# Substitutions in an antibody Fv modelled against SpoIIID

The target was the sporulation transcriptional regulator SpoIIID, from Bacillota.

Target sequence: MQDHIRQRVLDISRHIIKTSATVRKTATLFGVSKSTVHKDVTERLPSINEQMALEVRKILDTNKAERHLRGGEATRKKYKEQEDSSLPGKDFPYS

Starting Fv, numbered sequentially along each chain: VH: EVQLQQSGAELVKPGASVKLSCTASGFTFTSHYIHWVKQRPEQGLEWIGRINPKNGNTRYDPKFQGKATITADTSSNSAYLQVSSLTSEDTAVYYCARSSQFYYEMDYWGQGTSVTVSS VL: DIQMTQTTSSLSASLGDRVTISCRASQDVKLDLNWYQQKPDGTVKLLIYYAKFLQSGVPSRFSGSGSGTDYSLTISNLEQEDVATYFCQQVKSAPLTFGGGTKLEIK

This is the structural model for those sequences.
Amino acid sequence: MQDHIRQRVLDISRHIIKTSATVRKTATLFGVSKSTVHKDVTERLPSINEQMALEVRKILDTNKAERHLRGGEATRKKYKEQEDSSLPGKDFPYS
Amino acid sequence: EVQLQQSGAELVKPGASVKLSCTASGFTFTSHYIHWVKQRPEQGLEWIGRINPKNGNTRYDPKFQGKATITADTSSNSAYLQVSSLTSEDTAVYYCARSSQFYYEMDYWGQGTSVTVSS
Amino acid sequence: DIQMTQTTSSLSASLGDRVTISCRASQDVKLDLNWYQQKPDGTVKLLIYYAKFLQSGVPSRFSGSGSGTDYSLTISNLEQEDVATYFCQQVKSAPLTFGGGTKLEIK
Repeated sequence: MQDHIRQRVLDISRHIIKTSATVRKTATLFGVSKSTVHKDVTERLPSINEQMALEVRKILDTNKAERHLRGGEATRKKYKEQEDSSLPGKDFPYS
Repeated sequence: EVQLQQSGAELVKPGASVKLSCTASGFTFTSHYIHWVKQRPEQGLEWIGRINPKNGNTRYDPKFQGKATITADTSSNSAYLQVSSLTSEDTAVYYCARSSQFYYEMDYWGQGTSVTVSS
Repeated sequence: DIQMTQTTSSLSASLGDRVTISCRASQDVKLDLNWYQQKPDGTVKLLIYYAKFLQSGVPSRFSGSGSGTDYSLTISNLEQEDVATYFCQQVKSAPLTFGGGTKLEIK
């Protein structure tokens, strides 16, 4: 696995774990496709860190279950205060 | 293979400056932060600061502001640490290390550069 | 600034022992904590990131745990190659401060 892909996989995965972000929101933030995010965390991440892959899977499964709940969830508005867009030293090198 | 190769040991006089180098290979230099860490023999590890090589942006521990200057040169895949107005308290081993630009796991470290400030 | 404290500066253990190294933060670091190993020759290696994830190539006898302000590194089945100094580091907010280190020796 190329080092830059390995690093992207780890960055994406830590972001999902810390923030519970969806694949769609993560793809937008990292400047990659939704299919790249999904492949990174389902196919690539297990060979890097199996424990992390299991945690990401749980979050993705939870996010998918919540999508079945209609109404676009008013809680999304409330969570804007929780989202930390000021990650330490954050730049977006993958876009 | 990811490597950070640091410049050789320095023996310098008080009041002078020293400039240490850290040359990256095996990864895209501009996709990672380069950090500098100081280790005095009995004081443990101190984070000095980091640079984004792509744009030159730096961040420092306030204790090192004005004392340390971090730069990078993308044409040579190298980061630099300059330490000015040297005193005996600057006698240390200085490490460089890389991290992602999102999260600060410092996954690869250079071998360290020993700086001895002697009167 | 977030202060990181490793109250045990050195410890001695026998081969095969289980050793626990503690790290306390002056405020909640929300799992933004890494563990490093520094060998006697000065080489530094990442062991654990985000408090609990094992870095690639690190033996599974190393593990990390904790939350909030209290974190631990555990080495099970201690081996001679584990003679080193162990540092925690918070990466929640700059400056990215380290604990004072814990030197592990085999008796």

All structures and outcomes here were computed, and none was confirmed by experiment.

Candidate 1. The heavy-chain Gln101 to Leu variant was predicted to be a far worse binder than the starting design. In CDR-H3, Gln101 had formed a backbone-to-backbone hydrogen bond with Asp91, in a loop near the target's C terminus. The variant could not be placed reliably on the target. Leucine retains the same backbone groups, so the trouble may have been the shape or hydrophobicity of its side chain beside an acidic residue. The starting design remained the working design.

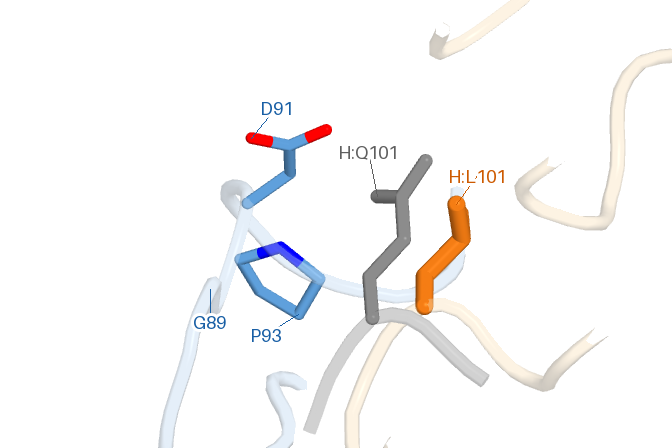
Heavy-chain Gln101 to Leu near target Gly89, Asp91 and Pro93, with the old side chain in gray, the new one in orange and target residues in blue. These views use one predicted model apiece and draw its polar contacts as dashes; the text counts only contacts that most of the models share.

Candidate 2. The binder was altered by heavy-chain His32 to Tyr, and its predicted grip on the target stayed about as it was. This CDR-H1 histidine had only grazed target Asp3 and Gln7. The longer tyrosine hydrogen-bonded to Asp3 and packed against Gln7. Heavy-chain Glu105 also gained a hydrogen bond to Gln7 but came close to the like charge of target Asp11, which may have offset the gains. The substitution was not kept.

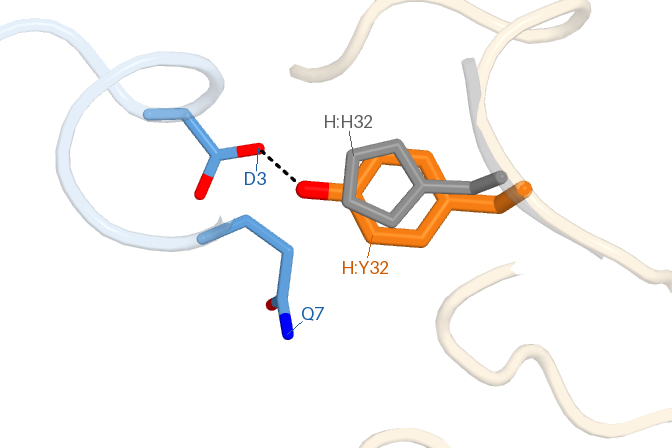
Heavy-chain His32 to Tyr with target Asp3 and Gln7.

Candidate 3. For heavy-chain Ser100 to Lys, predicted affinity was severely compromised. The small CDR-H3 serine had rested against target Gln7 and hydrogen-bonded to Asp11 on the same helix. Although lysine can pair with aspartate, no dependable complex emerged. The site probably lacked room for a long side chain, and the positive charge of nearby target Arg14 may have added to the difficulty. Ser100 stayed.

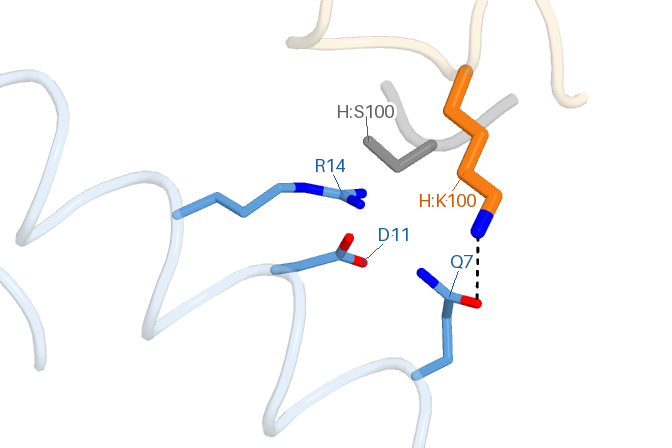
Heavy-chain Ser100 to Lys with target Gln7, Asp11 and Arg14.

Candidate 4. With heavy-chain Phe102 to His and heavy-chain Asp107 to Glu made together, binding was expected to be much poorer. Both positions lie in CDR-H3. Phe102 had packed against target Asp11, Phe30, Lys90, Phe92 and Pro93, linking the helical region with the C-terminal loop, whereas Asp107 had scarcely reached target Gln7. The variant's position on the target was uncertain. Putting a smaller, polar ring among aromatic neighbours seemed the likelier cause, but neither substitution was tested alone. Both were dropped.

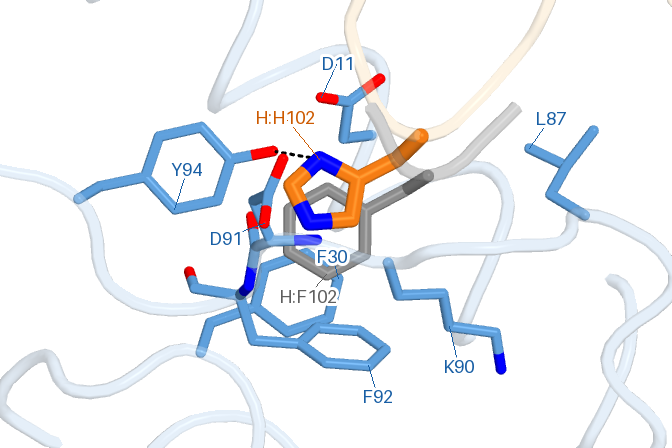
Heavy-chain Phe102 to His among target Asp11, Phe30, Leu87, Lys90, Asp91, Phe92 and Tyr94.

Candidate 5. Light-chain Tyr50 to Asn was predicted to be roughly affinity-neutral. The CDR-L2 tyrosine had lain against target Ile17 and Lys18, and asparagine packed against Arg14 instead. Heavy-chain Glu105 lost its own packing on Arg14 and approached target Asp11. In this background, the new contact may have made up for losing the ring. The working design kept Tyr50.

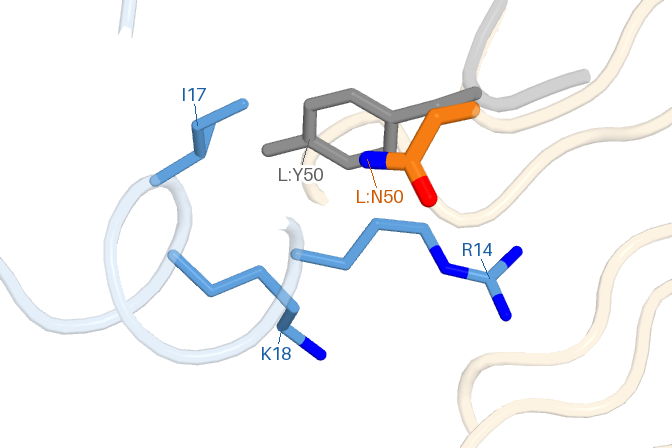
Light-chain Tyr50 to Asn with target Arg14, Ile17 and Lys18.

Candidate 6. The heavy-chain Tyr104 to Asp variant was assessed next, and its computed binding was on par with that of the working design. The CDR-H3 tyrosine had packed on target Pro88, while aspartate made no lasting contact. Elsewhere, light-chain Lys52 gained a backbone hydrogen bond to target Gln51. The ring's contact with Pro88 therefore seemed modest in value or easily replaced. The substitution was not carried forward.

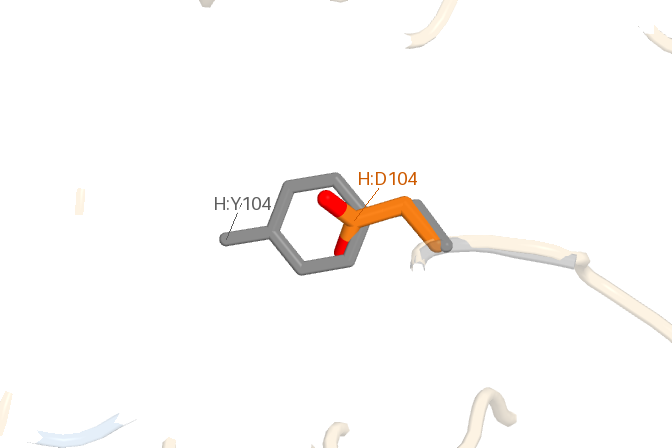
Heavy-chain Tyr104 to Asp, with the old binder laid onto the new pose and no target residue near enough to be drawn.

Candidate 7. The variant combining heavy-chain Tyr103 to Trp with light-chain Asp32 to Tyr was predicted to bind far worse than the working design. Tyr103, in CDR-H3, had packed against target Asp11, Arg14, His15, Lys18 and Leu87 and hydrogen-bonded to the backbone of His15. Asp32, in CDR-L1, had formed a salt bridge with target Lys18. No trustworthy pose was found. Crowding by the larger rings or loss of the negative charge could each have been responsible, and neither substitution was kept.

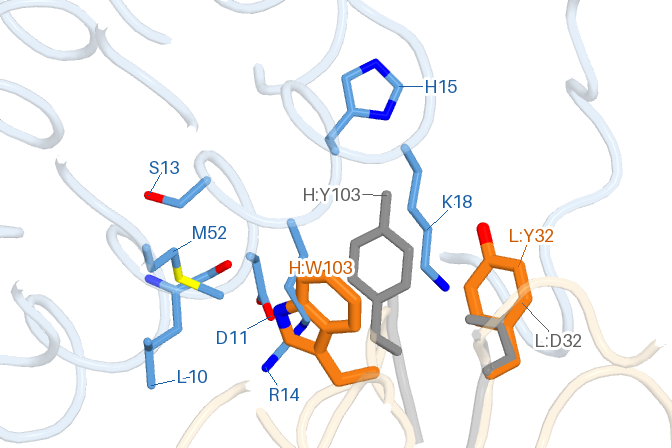
Heavy-chain Tyr103 to Trp and light-chain Asp32 to Tyr, laid onto the earlier design's pose, with target Leu10, Asp11, Ser13, Arg14, His15, Lys18 and Met52.

Candidate 8. The binder was altered by light-chain Asp32 to Ala alone, and its modelled grip was greatly loosened. Alanine could not form the salt bridge to target Lys18, and again the complex could not be modelled with confidence. Since such a small residue was unlikely to clash, the missing carboxylate was the probable cause. That loss could also account for candidate 7, leaving the effect of heavy-chain Trp103 unknown. Asp32 was retained.

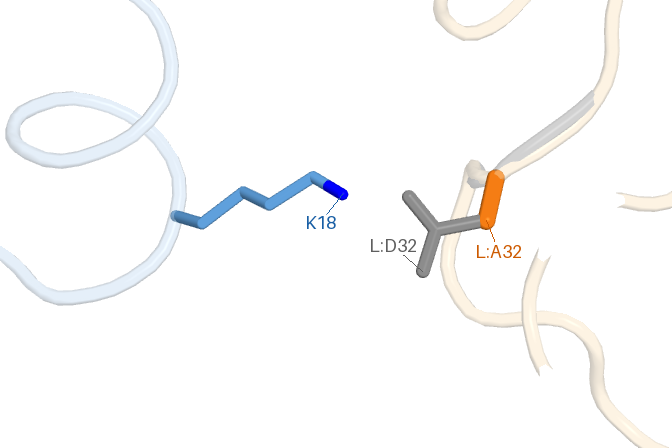
Light-chain Asp32 to Ala, laid onto the earlier design's pose, with target Lys18.

Candidate 9. For heavy-chain Tyr33 to Asn together with heavy-chain Gln101 to Thr, predicted affinity was greatly improved. Tyr33, in CDR-H1, had packed on target Gly89 and hydrogen-bonded to its backbone and to Asp91. Asparagine only brushed Asp91, and Thr101 packed against that residue in place of the earlier backbone hydrogen bond. Light-chain Asp32 gained a salt bridge to target Arg14, and light-chain Tyr50 gained packing on it. Heavy-chain Tyr103 and Glu105 lost their packing on target Lys18 and Arg14, respectively. The smaller side chains may have let the Fv settle differently around Arg14, though neither substitution could be credited alone. This became the working design.

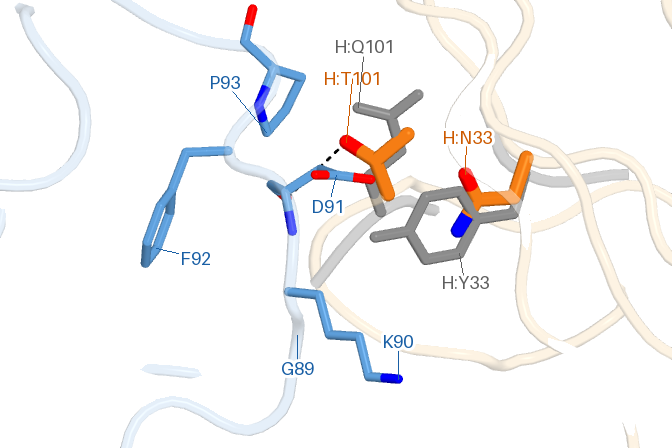
Heavy-chain Gln101 to Thr and Tyr33 to Asn with target Gly89, Lys90, Asp91, Phe92 and Pro93.

Candidate 10. With heavy-chain Thr101 to Ser and light-chain Tyr50 to Asn, binding was expected to be much poorer than that of the new working design. Serine traded threonine's packing on target Asp91 for a backbone hydrogen bond. Asn50 still touched target Arg14 but gave up Ile17 and Lys18, and light-chain Asp32 lost its salt bridge to Arg14. Heavy-chain Tyr104 gained a hydrogen bond to the backbone of target Gly89, and light-chain Tyr49 gained packing on Arg14. Asn50 had been tolerated in candidate 5, which cast suspicion on the loss of threonine's methyl group, but Tyr50 might have mattered more in the new background. Both substitutions were discarded.

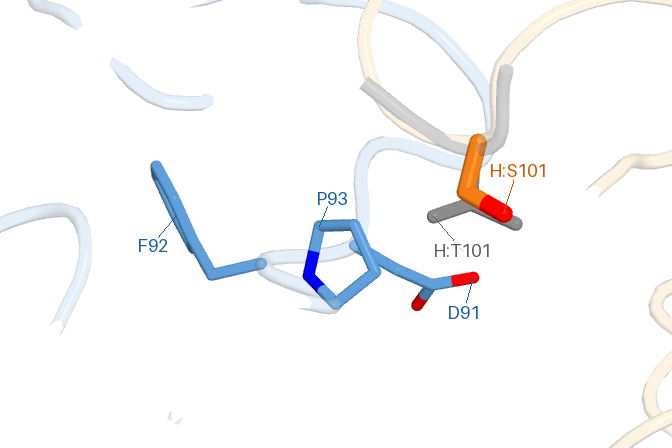
Heavy-chain Thr101 to Ser with target Asp91, Phe92 and Pro93.

Candidate 11. Heavy-chain Tyr103 to Phe came out as about affinity-neutral in the prediction. Removing the hydroxyl cost the hydrogen bonds to target His15, while the ring still packed against Asp11, Arg14, His15 and Pro88. This suggested that the position contributed mainly through aromatic packing. The working design kept Tyr103.

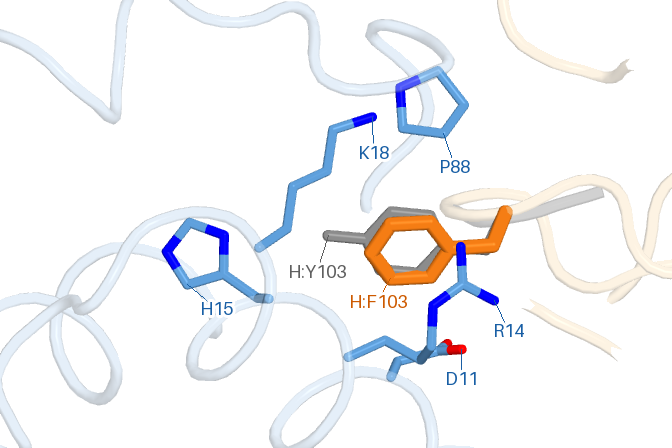
Heavy-chain Tyr103 to Phe with target Asp11, Arg14, His15, Lys18 and Pro88.

Candidate 12. Heavy-chain Tyr103 to Phe was then assessed alongside light-chain Gln55 to Glu, and computed binding was on par with that of the working design. Phe103 packed on target Asp11, Arg14 and His15, without tyrosine's hydrogen bonds or its contact with Pro88. In CDR-L2, Gln55 had made no consistent contact, and glutamate only skimmed target Arg6, apparently too distant for a useful charge pair. Light-chain Tyr49 gained packing on Arg14, and heavy-chain Glu105 drew near Asp11. Neither substitution was adopted.

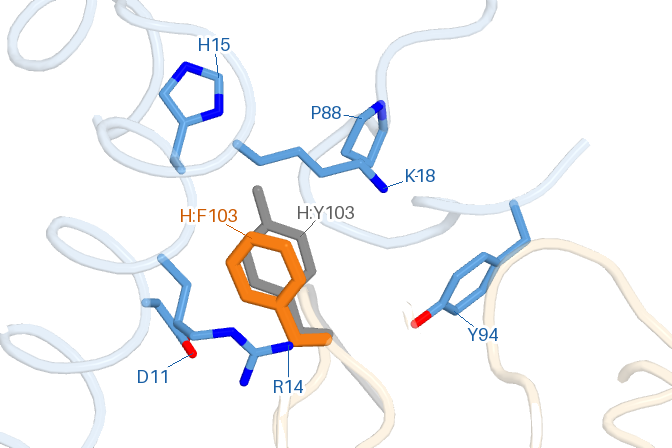
Heavy-chain Tyr103 to Phe with target Asp11, Arg14, His15, Lys18, Pro88 and Tyr94.

Candidate 13. The light-chain Lys30 to Arg variant was predicted to be a worse binder than the working design. The CDR-L1 lysine had been at the margin of target Lys18, and arginine held no stable contact. Heavy-chain Glu105 again approached target Asp11, but that had also happened in neutral candidates, so the contacts did not explain the decline. Lys30 stayed.

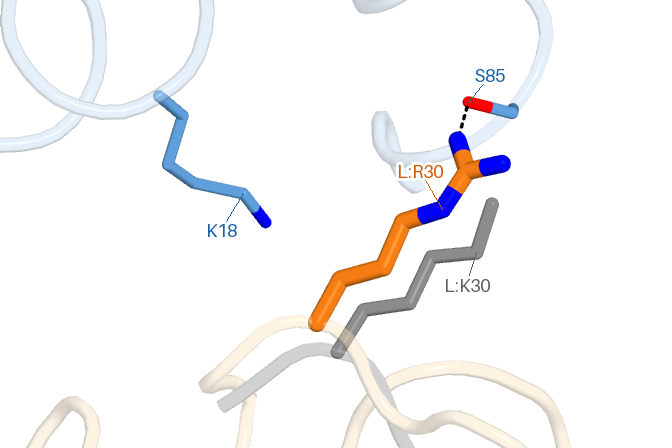
Light-chain Lys30 to Arg with target Lys18 and Ser85.

Candidate 14. The binder was altered by heavy-chain Phe27 to Glu, and its predicted grip was loosened considerably. The CDR-H1 phenylalanine had packed on target Asp3, whereas glutamate made only glancing contact with Gln2 and His4. Light-chain Asp32 lost its salt bridge to target Arg14, and heavy-chain Glu105 lay close to Asp11. A carboxylate was probably unwelcome near Asp3, and removing the ring may also have disturbed the shape of CDR-H1. Phe27 was retained.

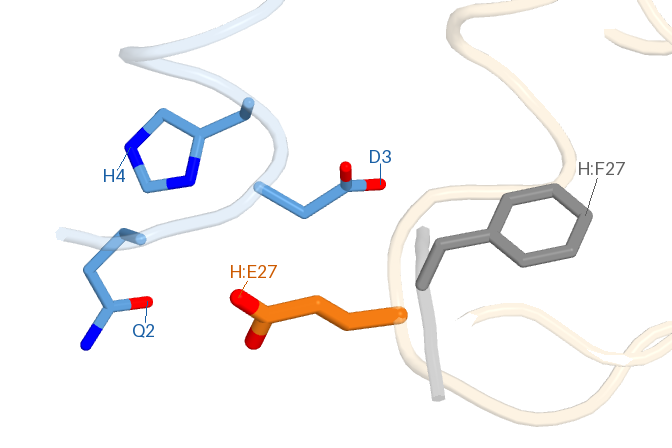
Heavy-chain Phe27 to Glu with target Gln2, Asp3 and His4.

Candidate 15. For heavy-chain Tyr108 to Trp, predicted affinity was compromised. Neither ring made sustained contact with the target from this position at the end of CDR-H3, but heavy-chain Tyr103 lost a hydrogen bond to target His15. Candidate 11 had shed that bond without penalty, so the contacts offered little explanation. An indirect effect of the extra bulk on the loop was possible. The substitution was dropped.

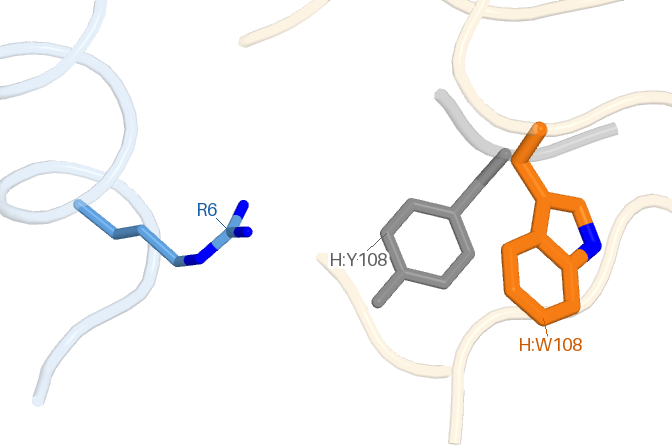
Heavy-chain Tyr108 to Trp with target Arg6.

Candidate 16. With heavy-chain Glu105 to Asp, binding was expected to be better than that of the working design. Both residues formed a salt bridge from CDR-H3 to target Arg14, so the gain did not come from an evident new contact. The shorter, less flexible aspartate may have held the bridge more economically, or kept its charge farther from target Asp11, which glutamate had approached in several candidates. The substitution was kept.

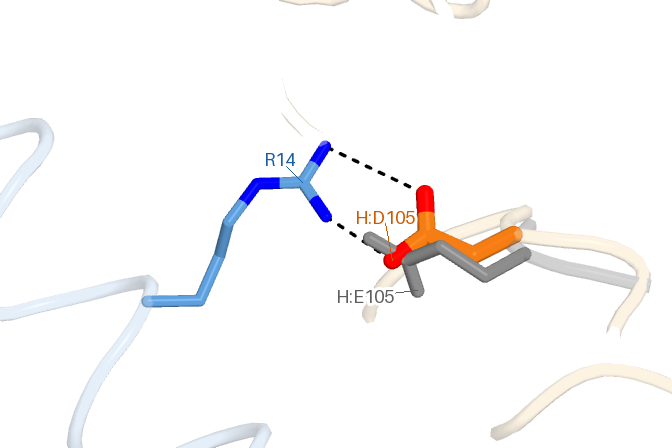
Heavy-chain Glu105 to Asp with target Arg14.

Candidate 16 was the best design overall, carrying heavy-chain Tyr33 to Asn, Gln101 to Thr and Glu105 to Asp. It was predicted to bind far better than the starting design, and its interface was modelled with confidence.

Final sequence: VH: EVQLQQSGAELVKPGASVKLSCTASGFTFTSHNIHWVKQRPEQGLEWIGRINPKNGNTRYDPKFQGKATITADTSSNSAYLQVSSLTSEDTAVYYCARSSTFYYDMDYWGQGTSVTVSS VL: DIQMTQTTSSLSASLGDRVTISCRASQDVKLDLNWYQQKPDGTVKLLIYYAKFLQSGVPSRFSGSGSGTDYSLTISNLEQEDVATYFCQQVKSAPLTFGGGTKLEIK

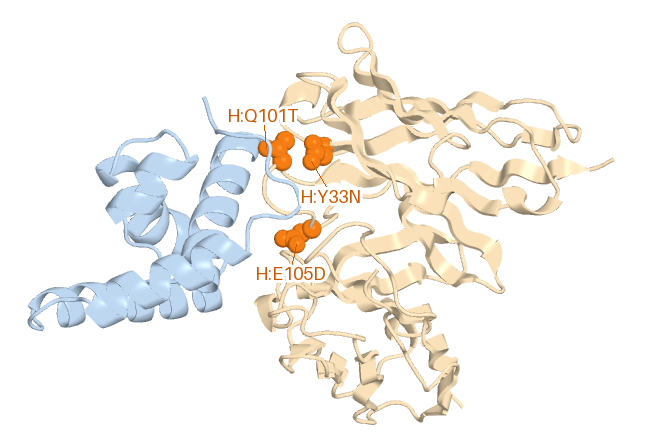
The whole final complex, with the target in pale blue, the binder in pale orange and the side chains that differ from the start as orange spheres.

On the target's first helix, the predictions favored acidic partners for the basic residues: light-chain Asp32 for Arg14 and Lys18, and the short heavy-chain Asp105 for Arg14. They also favored a small heavy-chain Ser100 against target Gln7 and Asp11, and an aromatic heavy-chain residue 103, either Tyr or Phe, over Arg14 and His15. Heavy-chain Phe102 packed between that helix and the C-terminal loop, against target Phe30, Leu87 and Phe92. Near the loop's Asp91, the compact, polar pair of heavy-chain Asn33 and Thr101 was preferred.

Other contacts in the final model were never varied, so their value was untested. Heavy-chain Arg50 and Asn52 engaged target Asp91, and heavy-chain Arg98 paired with Asp3. Light-chain Tyr49, Lys52, Phe53 and Leu54 covered the patch around target Asn49, Met52 and Glu55.

The predictions disfavored removing the charge of light-chain Asp32 or placing Lys at heavy-chain 100, Leu at heavy-chain 101 or Glu at heavy-chain 27. Replacing heavy-chain Phe102, or shrinking heavy-chain Thr101 and light-chain Tyr50 together, looked risky on the evidence of paired substitutions. Even at the margins, the models favored keeping light-chain Lys30 and heavy-chain Tyr108 over the larger Arg and Trp.